The target is a glutaredoxin domain-containing protein from Candidatus Omnitrophica bacterium 4484_70.2.

Target sequence: MTNLKKDIYLKLMEEIILFSGEGCPACDEVKKHLKNPSRIKIVDVTKDEDYARLAFENDILAIPTVAIKTSDGIKKCELKFEGNTVKAKCGNKEIIL

Starting nanobody, numbered sequentially along the chain: QVQLQESGGGLVQPGGSLRLSCAASGDISSILFLGWYRQSPGKQRELVATIFGSGITFHVYSVKGRFTISRENAKNAWYLQMNSLKPEDTGVYYCHAYSSRSGESWGQGTQVTVSS

All the structures and binding effects described here were predicted, and none were measured.

Step 1 made the substitution F52G in the binder's CDR2, and the variant was predicted to bind more avidly than the starting design. F52 had rested against target V45, T46, K47, E49 and A52, whereas glycine kept no lasting contact. Binder S54 also lost its hydrogen bond to target E49. In exchange, CDR1 became more involved: L32 reached target E49, and F33 gained target T46 and D48. Removing one ring may have let the other settle further onto this patch. The variant became the parent, the design on which subsequent substitutions were made.

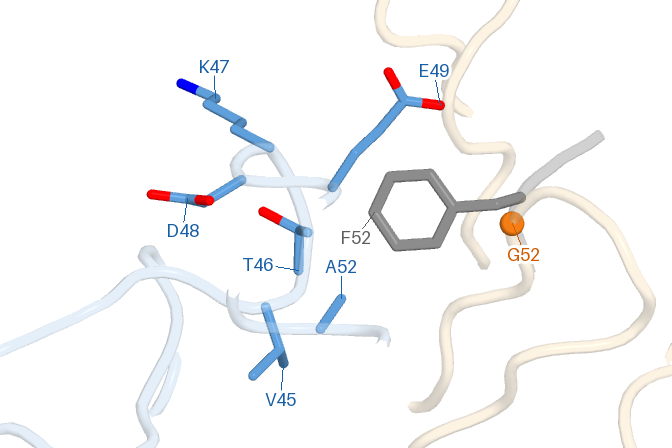
F52G beside target V45, T46, K47, D48, E49 and A52, with the old side chain in gray, the new residue in orange and the target's residues in blue. Dashes in these pictures mark polar contacts in a single prediction; a bond that most other predictions lack is treated as absent in the text.

Step 2 tried F58I, also in CDR2, and the prediction was an improvement. Both side chains touched target V45 and A52, but isoleucine traded the ring's contacts with A55, I60 and L61 for A62 and I63. Since the contact stayed hydrophobic, the gain probably came from a better match in shape. F58I was carried forward.

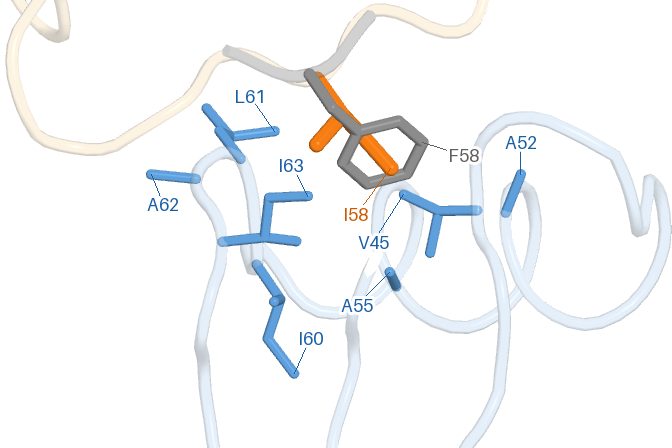
F58I among target V45, A52, A55 and I60 through I63.

Step 3 paired G55K in CDR2 with S100G in CDR3, and predicted binding went up. Binder position 55 only grazed target F56 before and after, and position 100 had no regular partner. An unfavorable approach between two negative charges, binder E104 and target E22, disappeared. That may have helped, but neither substitution could be credited alone. Both joined the parent.

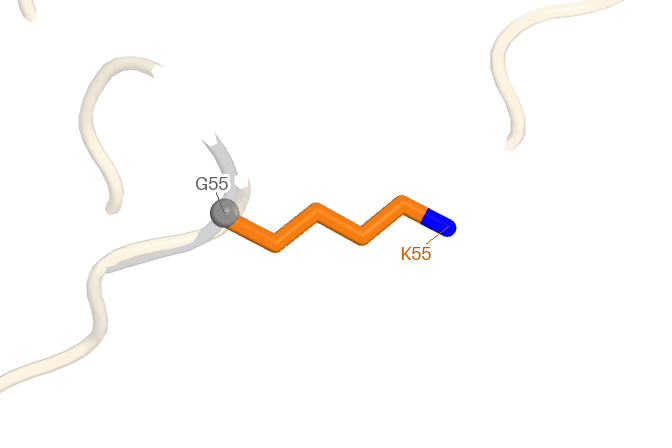
G55K, with no target residue near enough to be drawn.

Step 4 combined G52L in CDR2 with S102D in CDR3, and the computed result was much weaker binding. Leucine reached target E49, while position 102 stayed off the interface. Meanwhile, binder F33 lost target V45 and binder I56 lost target A52. These lost hydrophobic contacts could account for the drop, though it was unclear which substitution was responsible. The parent was kept.

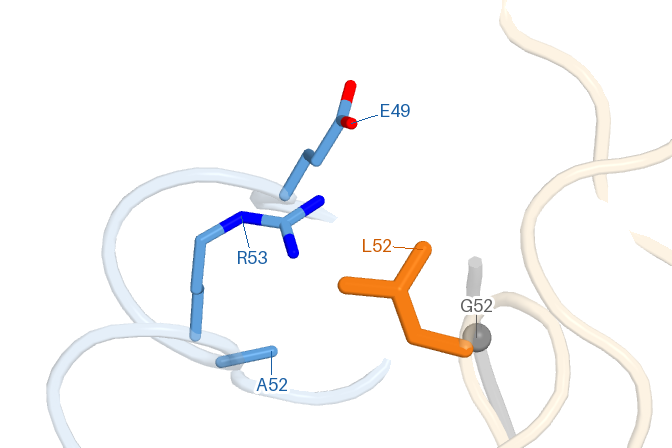
G52L near target E49, A52 and R53.

Step 5 introduced F33W in CDR1 and I56S in CDR2, giving a variant expected to bind far less avidly than the parent. F33 had lain across the target stretch from V45 to E49 and touched A52, while I56 had covered A52, R53 and F56 on the target's helix. The variant could not be placed reliably, so its contacts were unknown. Tryptophan may have been too large for the first site, or serine too small and polar for the second. Neither was retained.

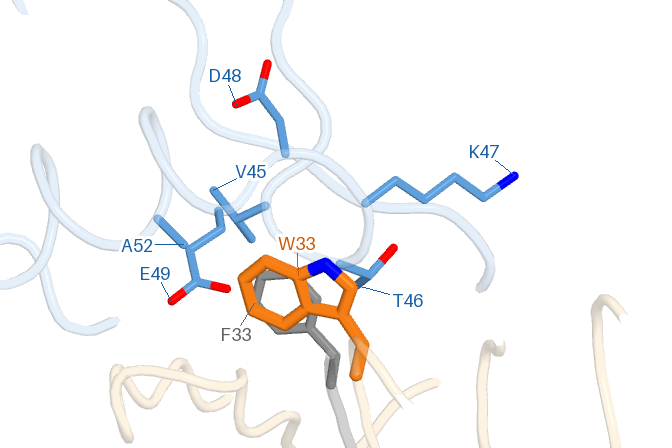
F33W with target V45 through E49 and A52.

Step 6 made T57M in CDR2, a predicted setback. Threonine had only brushed target F56 and L61, and the longer methionine settled against F56. Binder T50 also gained target V45, and binder V60 gained target I63. These added contacts did not explain the loss, a reminder that more contact need not mean a better design. T57 stayed.

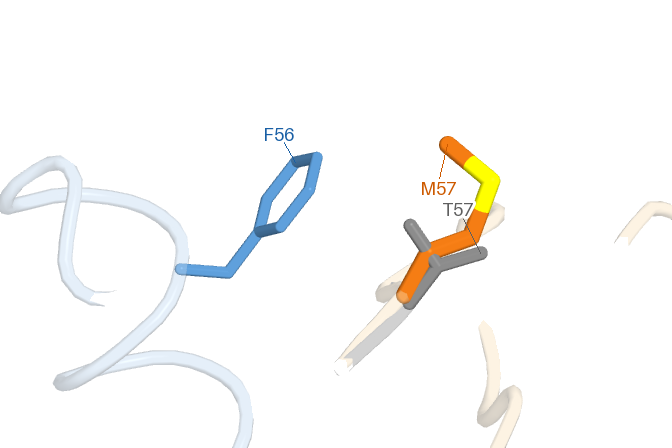
T57M next to target F56.

Step 7 brought G52Y and I58F into CDR2, and modelled binding fell sharply. The nanobody took up a different pose. Y52 lay against target V45, A52, A55 and F56 and hydrogen-bonded to the backbone of I60. Binder position 58 left target V45, A62 and I63, keeping A52 and moving onto R53 and F56. The two rings together apparently did not fit the parent's arrangement, and both were discarded.

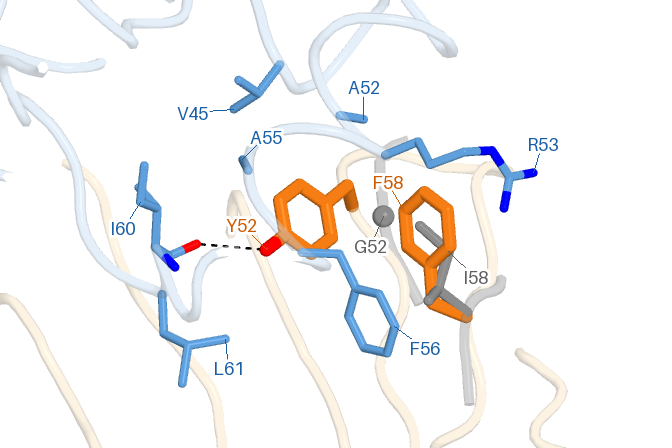
G52Y and I58F, with the old binder laid onto the new pose, near target V45, A52, R53, A55, F56, I60 and L61.

Step 8 tested F33L in CDR1 with Y98G in CDR3, and binding was computed to be much weaker. Leucine kept target T46 through E49 but fell short of V45 and A52. Glycine gave up the tyrosine's contact with target K47, and the salt bridge from binder E104 to that lysine vanished too. Binder I58 swapped target A52 for L61, and the backbone of binder G53 gained a hydrogen bond to target E49. Reduced cover of either the hydrophobic patch or K47 could have done the damage. The pair was dropped.

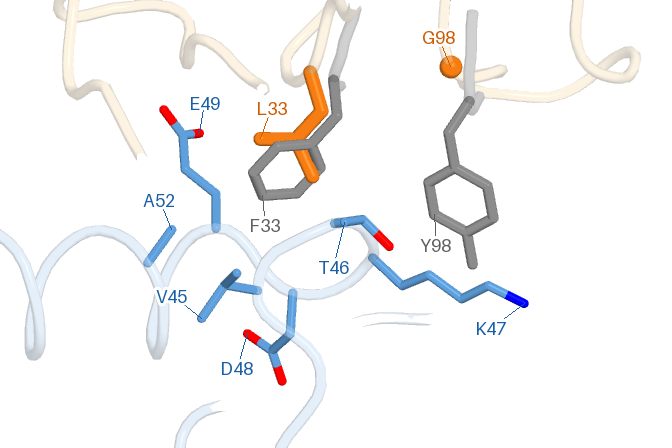
F33L and Y98G with target V45 through E49 and A52.

Step 9 placed S29F in CDR1, and the variant was predicted to bind about as well as the parent. Neither serine nor phenylalanine engaged the target consistently, so the added hydrophobic surface presumably had nothing to bury itself against. The parent kept S29.

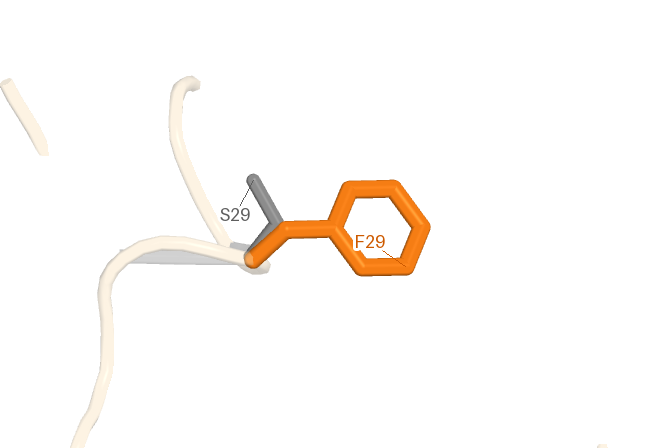
S29F, with no target residue within drawing distance.

Step 10 changed two CDR2 neighbors with I56P and T57D, and the prediction was a large setback. No dependable pose emerged. In the parent, I56 had leaned on target A52, R53 and F56, while T57 skimmed F56 and L61. Proline restricts the backbone and might have distorted the loop, and aspartate would have brought a charge close to hydrophobic side chains. Either could have hurt, and neither was kept.

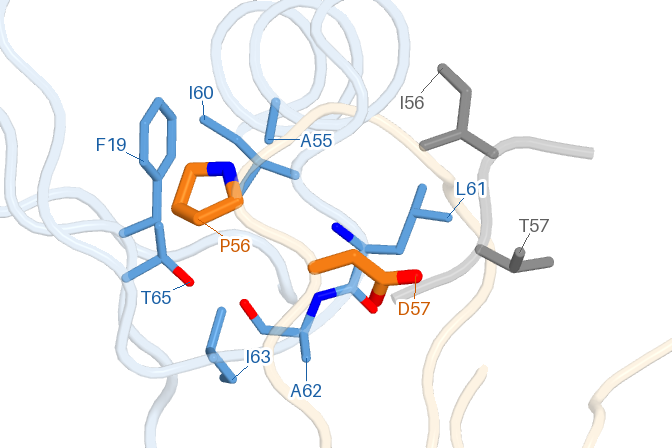
I56P and T57D, with the variant laid onto the earlier design's pose, near target F19, A55, I60 through I63 and T65.

Step 11 made I58L in CDR2, and predicted binding was down by a wide margin. Leucine still touched target V45 and A52, but it took up L61 in place of A62 and I63, much as the original phenylalanine had. Leucine and isoleucine are the same size and differ in where they branch. Isoleucine's branch next to the backbone seemed to suit this site in a way that neither alternative matched, and I58 remained.

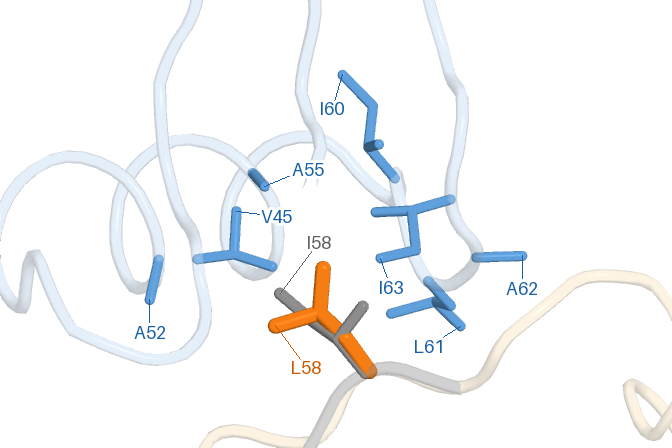
I58L among target V45, A52, A55 and I60 through I63.

Step 12 coupled F33W in CDR1 with Y98H in CDR3, and the calculation gave much weaker binding. In the parent, both positions had touched target K47, with F33 also covering the surrounding loop. The variant had no trustworthy placement. Tryptophan at position 33 was a suspect because step 5 had ended the same way, but it was not tested alone in either case. The parent was unchanged.

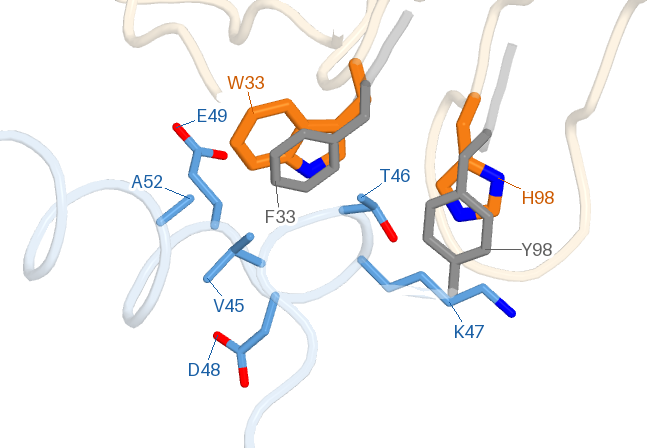
F33W and Y98H with target V45 through E49 and A52.

Step 13 put F33N in CDR1 and E104S in CDR3, and this variant was expected to bind far less avidly than the parent. Its pose was again too uncertain to read. Asparagine lacks the broad, flat face that F33 had offered the target loop, and serine could not replace the salt bridge between binder E104 and target K47. Both losses were plausible causes, and the pair was set aside.

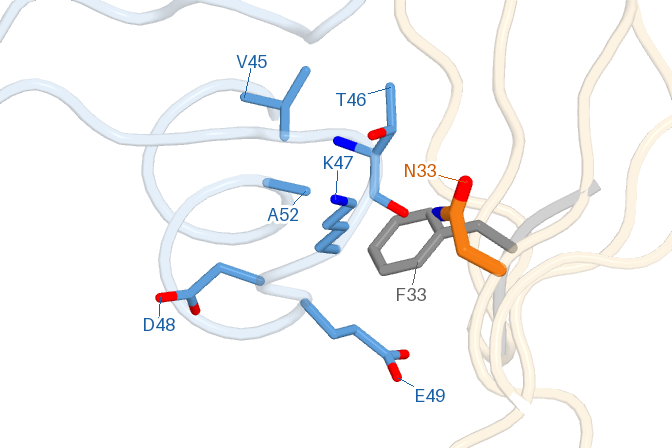
F33N with target V45 through E49 and A52.

Step 14 tried S54N in CDR2, a neutral change by prediction. Binder S54 had lost its hydrogen bond to target E49 in step 1, and asparagine found no stable partner either. Exchanging one unengaged polar residue for another seemed to matter little, so S54 stayed.

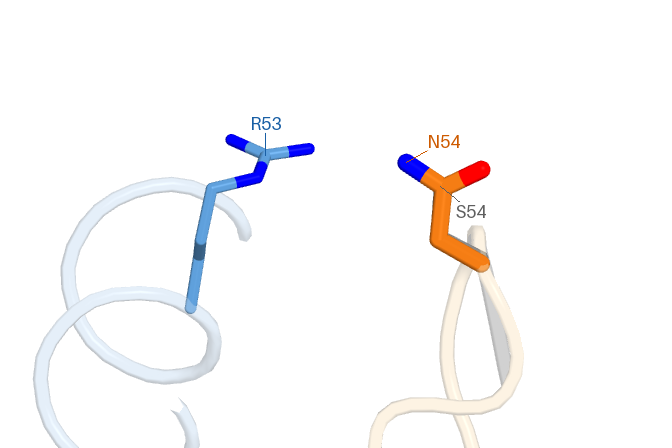
S54N near target R53.

Step 15 combined L32R in CDR1 with G52L in CDR2, and modelled binding rose. Arginine preserved the contact that L32 had made with target E49 and added a salt bridge to it. The new L52 also lay against E49. G52L had been part of a large predicted loss in step 4, but here binder F33 and I56 kept their contacts, so leucine was evidently acceptable in some settings. The new charge pair was an appealing explanation for the gain, although L32R was not tested alone. Both substitutions entered the parent.

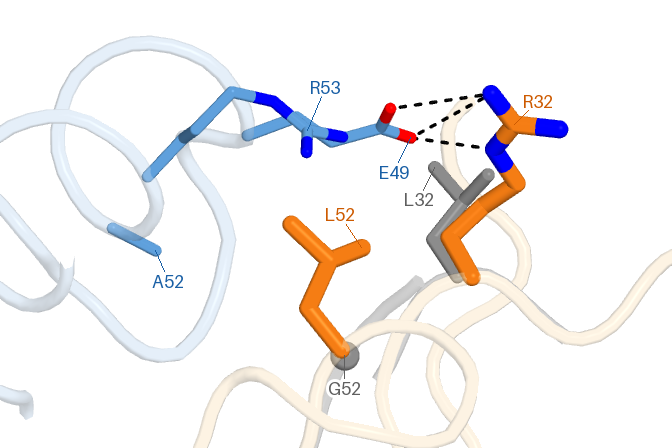
L32R and G52L near target E49, A52 and R53.

Step 16 made L52M and T57M in CDR2, and computed binding was essentially unaltered. M52 kept target E49 and extended to R53. M57 only skimmed target F56 and L61, as threonine had, without the closer contact seen in step 6. The substitutions may each have been harmless here, or their effects may have cancelled. Neither was carried forward.

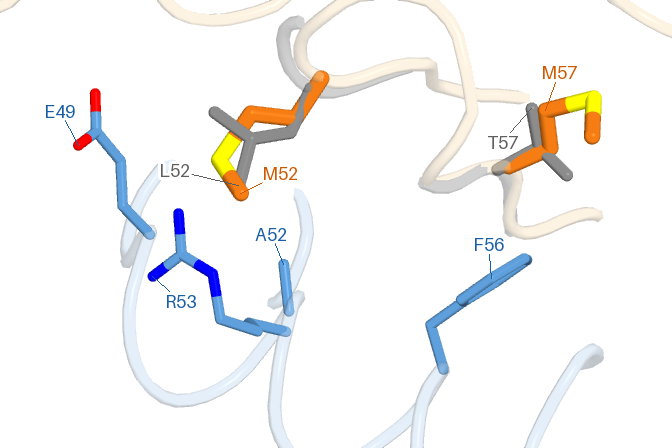
L52M and T57M with target E49, A52, R53 and F56.

Step 17 introduced K55F in CDR2, and the variant was predicted to bind about as avidly as the parent. Phenylalanine rested against target F56, which lysine had only grazed. Two aromatic rings can pair favorably, but this contact may have been too peripheral to matter. K55 was retained.

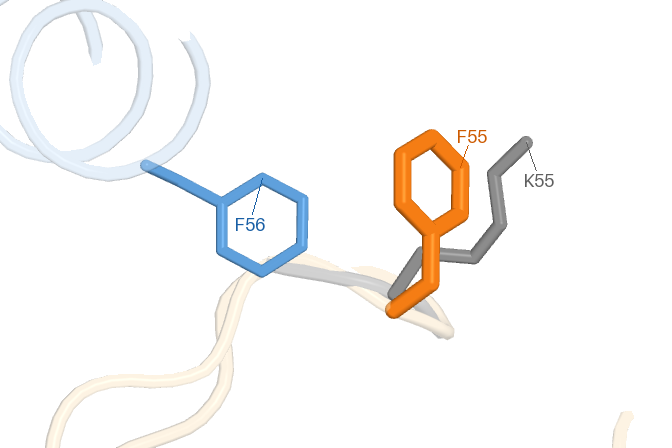
K55F next to target F56.

Step 18 paired F33Y in CDR1 with E104P in CDR3, a large predicted setback. Of the broad target patch under F33, tyrosine held only T46, and proline removed the salt bridge to target K47. Binder R32 no longer nestled against target E49, binder T50 lost target T46, and binder Y61 lost its hydrogen bond to target T65. New contacts from binder L52 and V60, to target A52 and I63 respectively, apparently fell short of compensating. The parent stood.

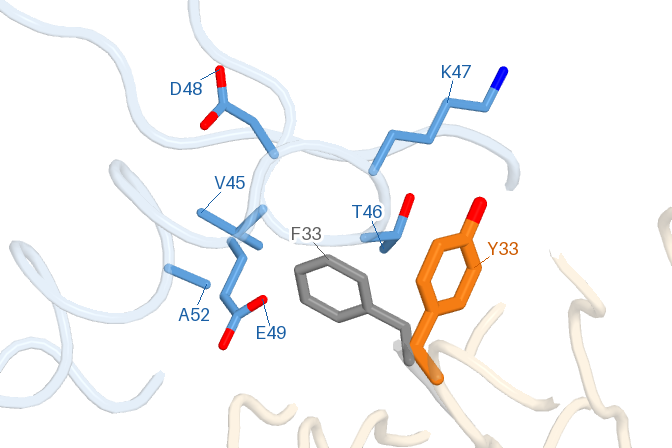
F33Y with target V45 through E49 and A52.

Step 19 made F33Y alone, and the computed outcome was much weaker binding. Tyrosine made only glancing contact with target T46 and K47. Binder R32 lost both its packing and its salt bridge with target E49, and binder L47 lost target T46, while binder L52 picked up target T46 and A52. A single added hydroxyl was thus enough to disrupt the modelled site, probably because there was no room for it or no partner to offset the cost of burying it. F33 was kept.

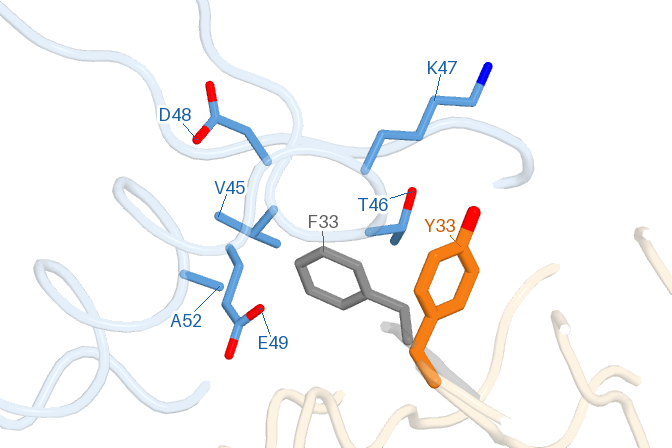
F33Y beside target V45, T46, K47, D48, E49 and A52.

The best design overall came from step 15 and was predicted to bind far better than the starting nanobody, with a confidently modelled interface. It differed from the start by L32R, F52L (by way of glycine), G55K, F58I and S100G.

Final sequence: QVQLQESGGGLVQPGGSLRLSCAASGDISSIRFLGWYRQSPGKQRELVATILGSKITIHVYSVKGRFTISRENAKNAWYLQMNSLKPEDTGVYYCHAYSGRSGESWGQGTQVTVSS

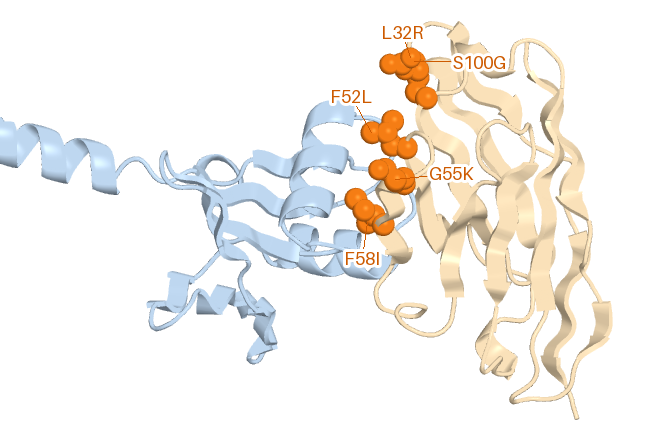
The whole final complex, with the target in pale blue, the binder in pale orange and the side chains that differ from the start as orange spheres.

Against this target, the predictions favor a closely fitted hydrophobic center. That means phenylalanine at binder position 33, spanning target V45 through E49 and A52, and isoleucine at 58, reaching target V45, A52, A62 and I63. They also favor keeping binder I56 against the target's helix, although it was only changed alongside other residues. Around this center, the preferred design matches the target's charges: binder R32 pairs with target E49, with binder L52 alongside, and binder E104 pairs with target K47, on which binder Y98 also rests.

The modelled interface further includes backbone hydrogen bonds from binder L47 to target G23, from binder H59 to target L61 and I63, and from binder Y61 to target I63. Those binder positions were never varied, so their side-chain preferences remain open.

The predictions argue most clearly against the seemingly conservative F33Y and I58L. They also disfavor every tested combination that replaced F33 or I56, as well as aromatic rings at binder positions 52 and 58 together. Methionine at 57 offers no predicted benefit, and the changes tried singly at 29, 54 and 55 make little difference. Overall, they favor preserving the exact shapes at the center and pairing the charges around it.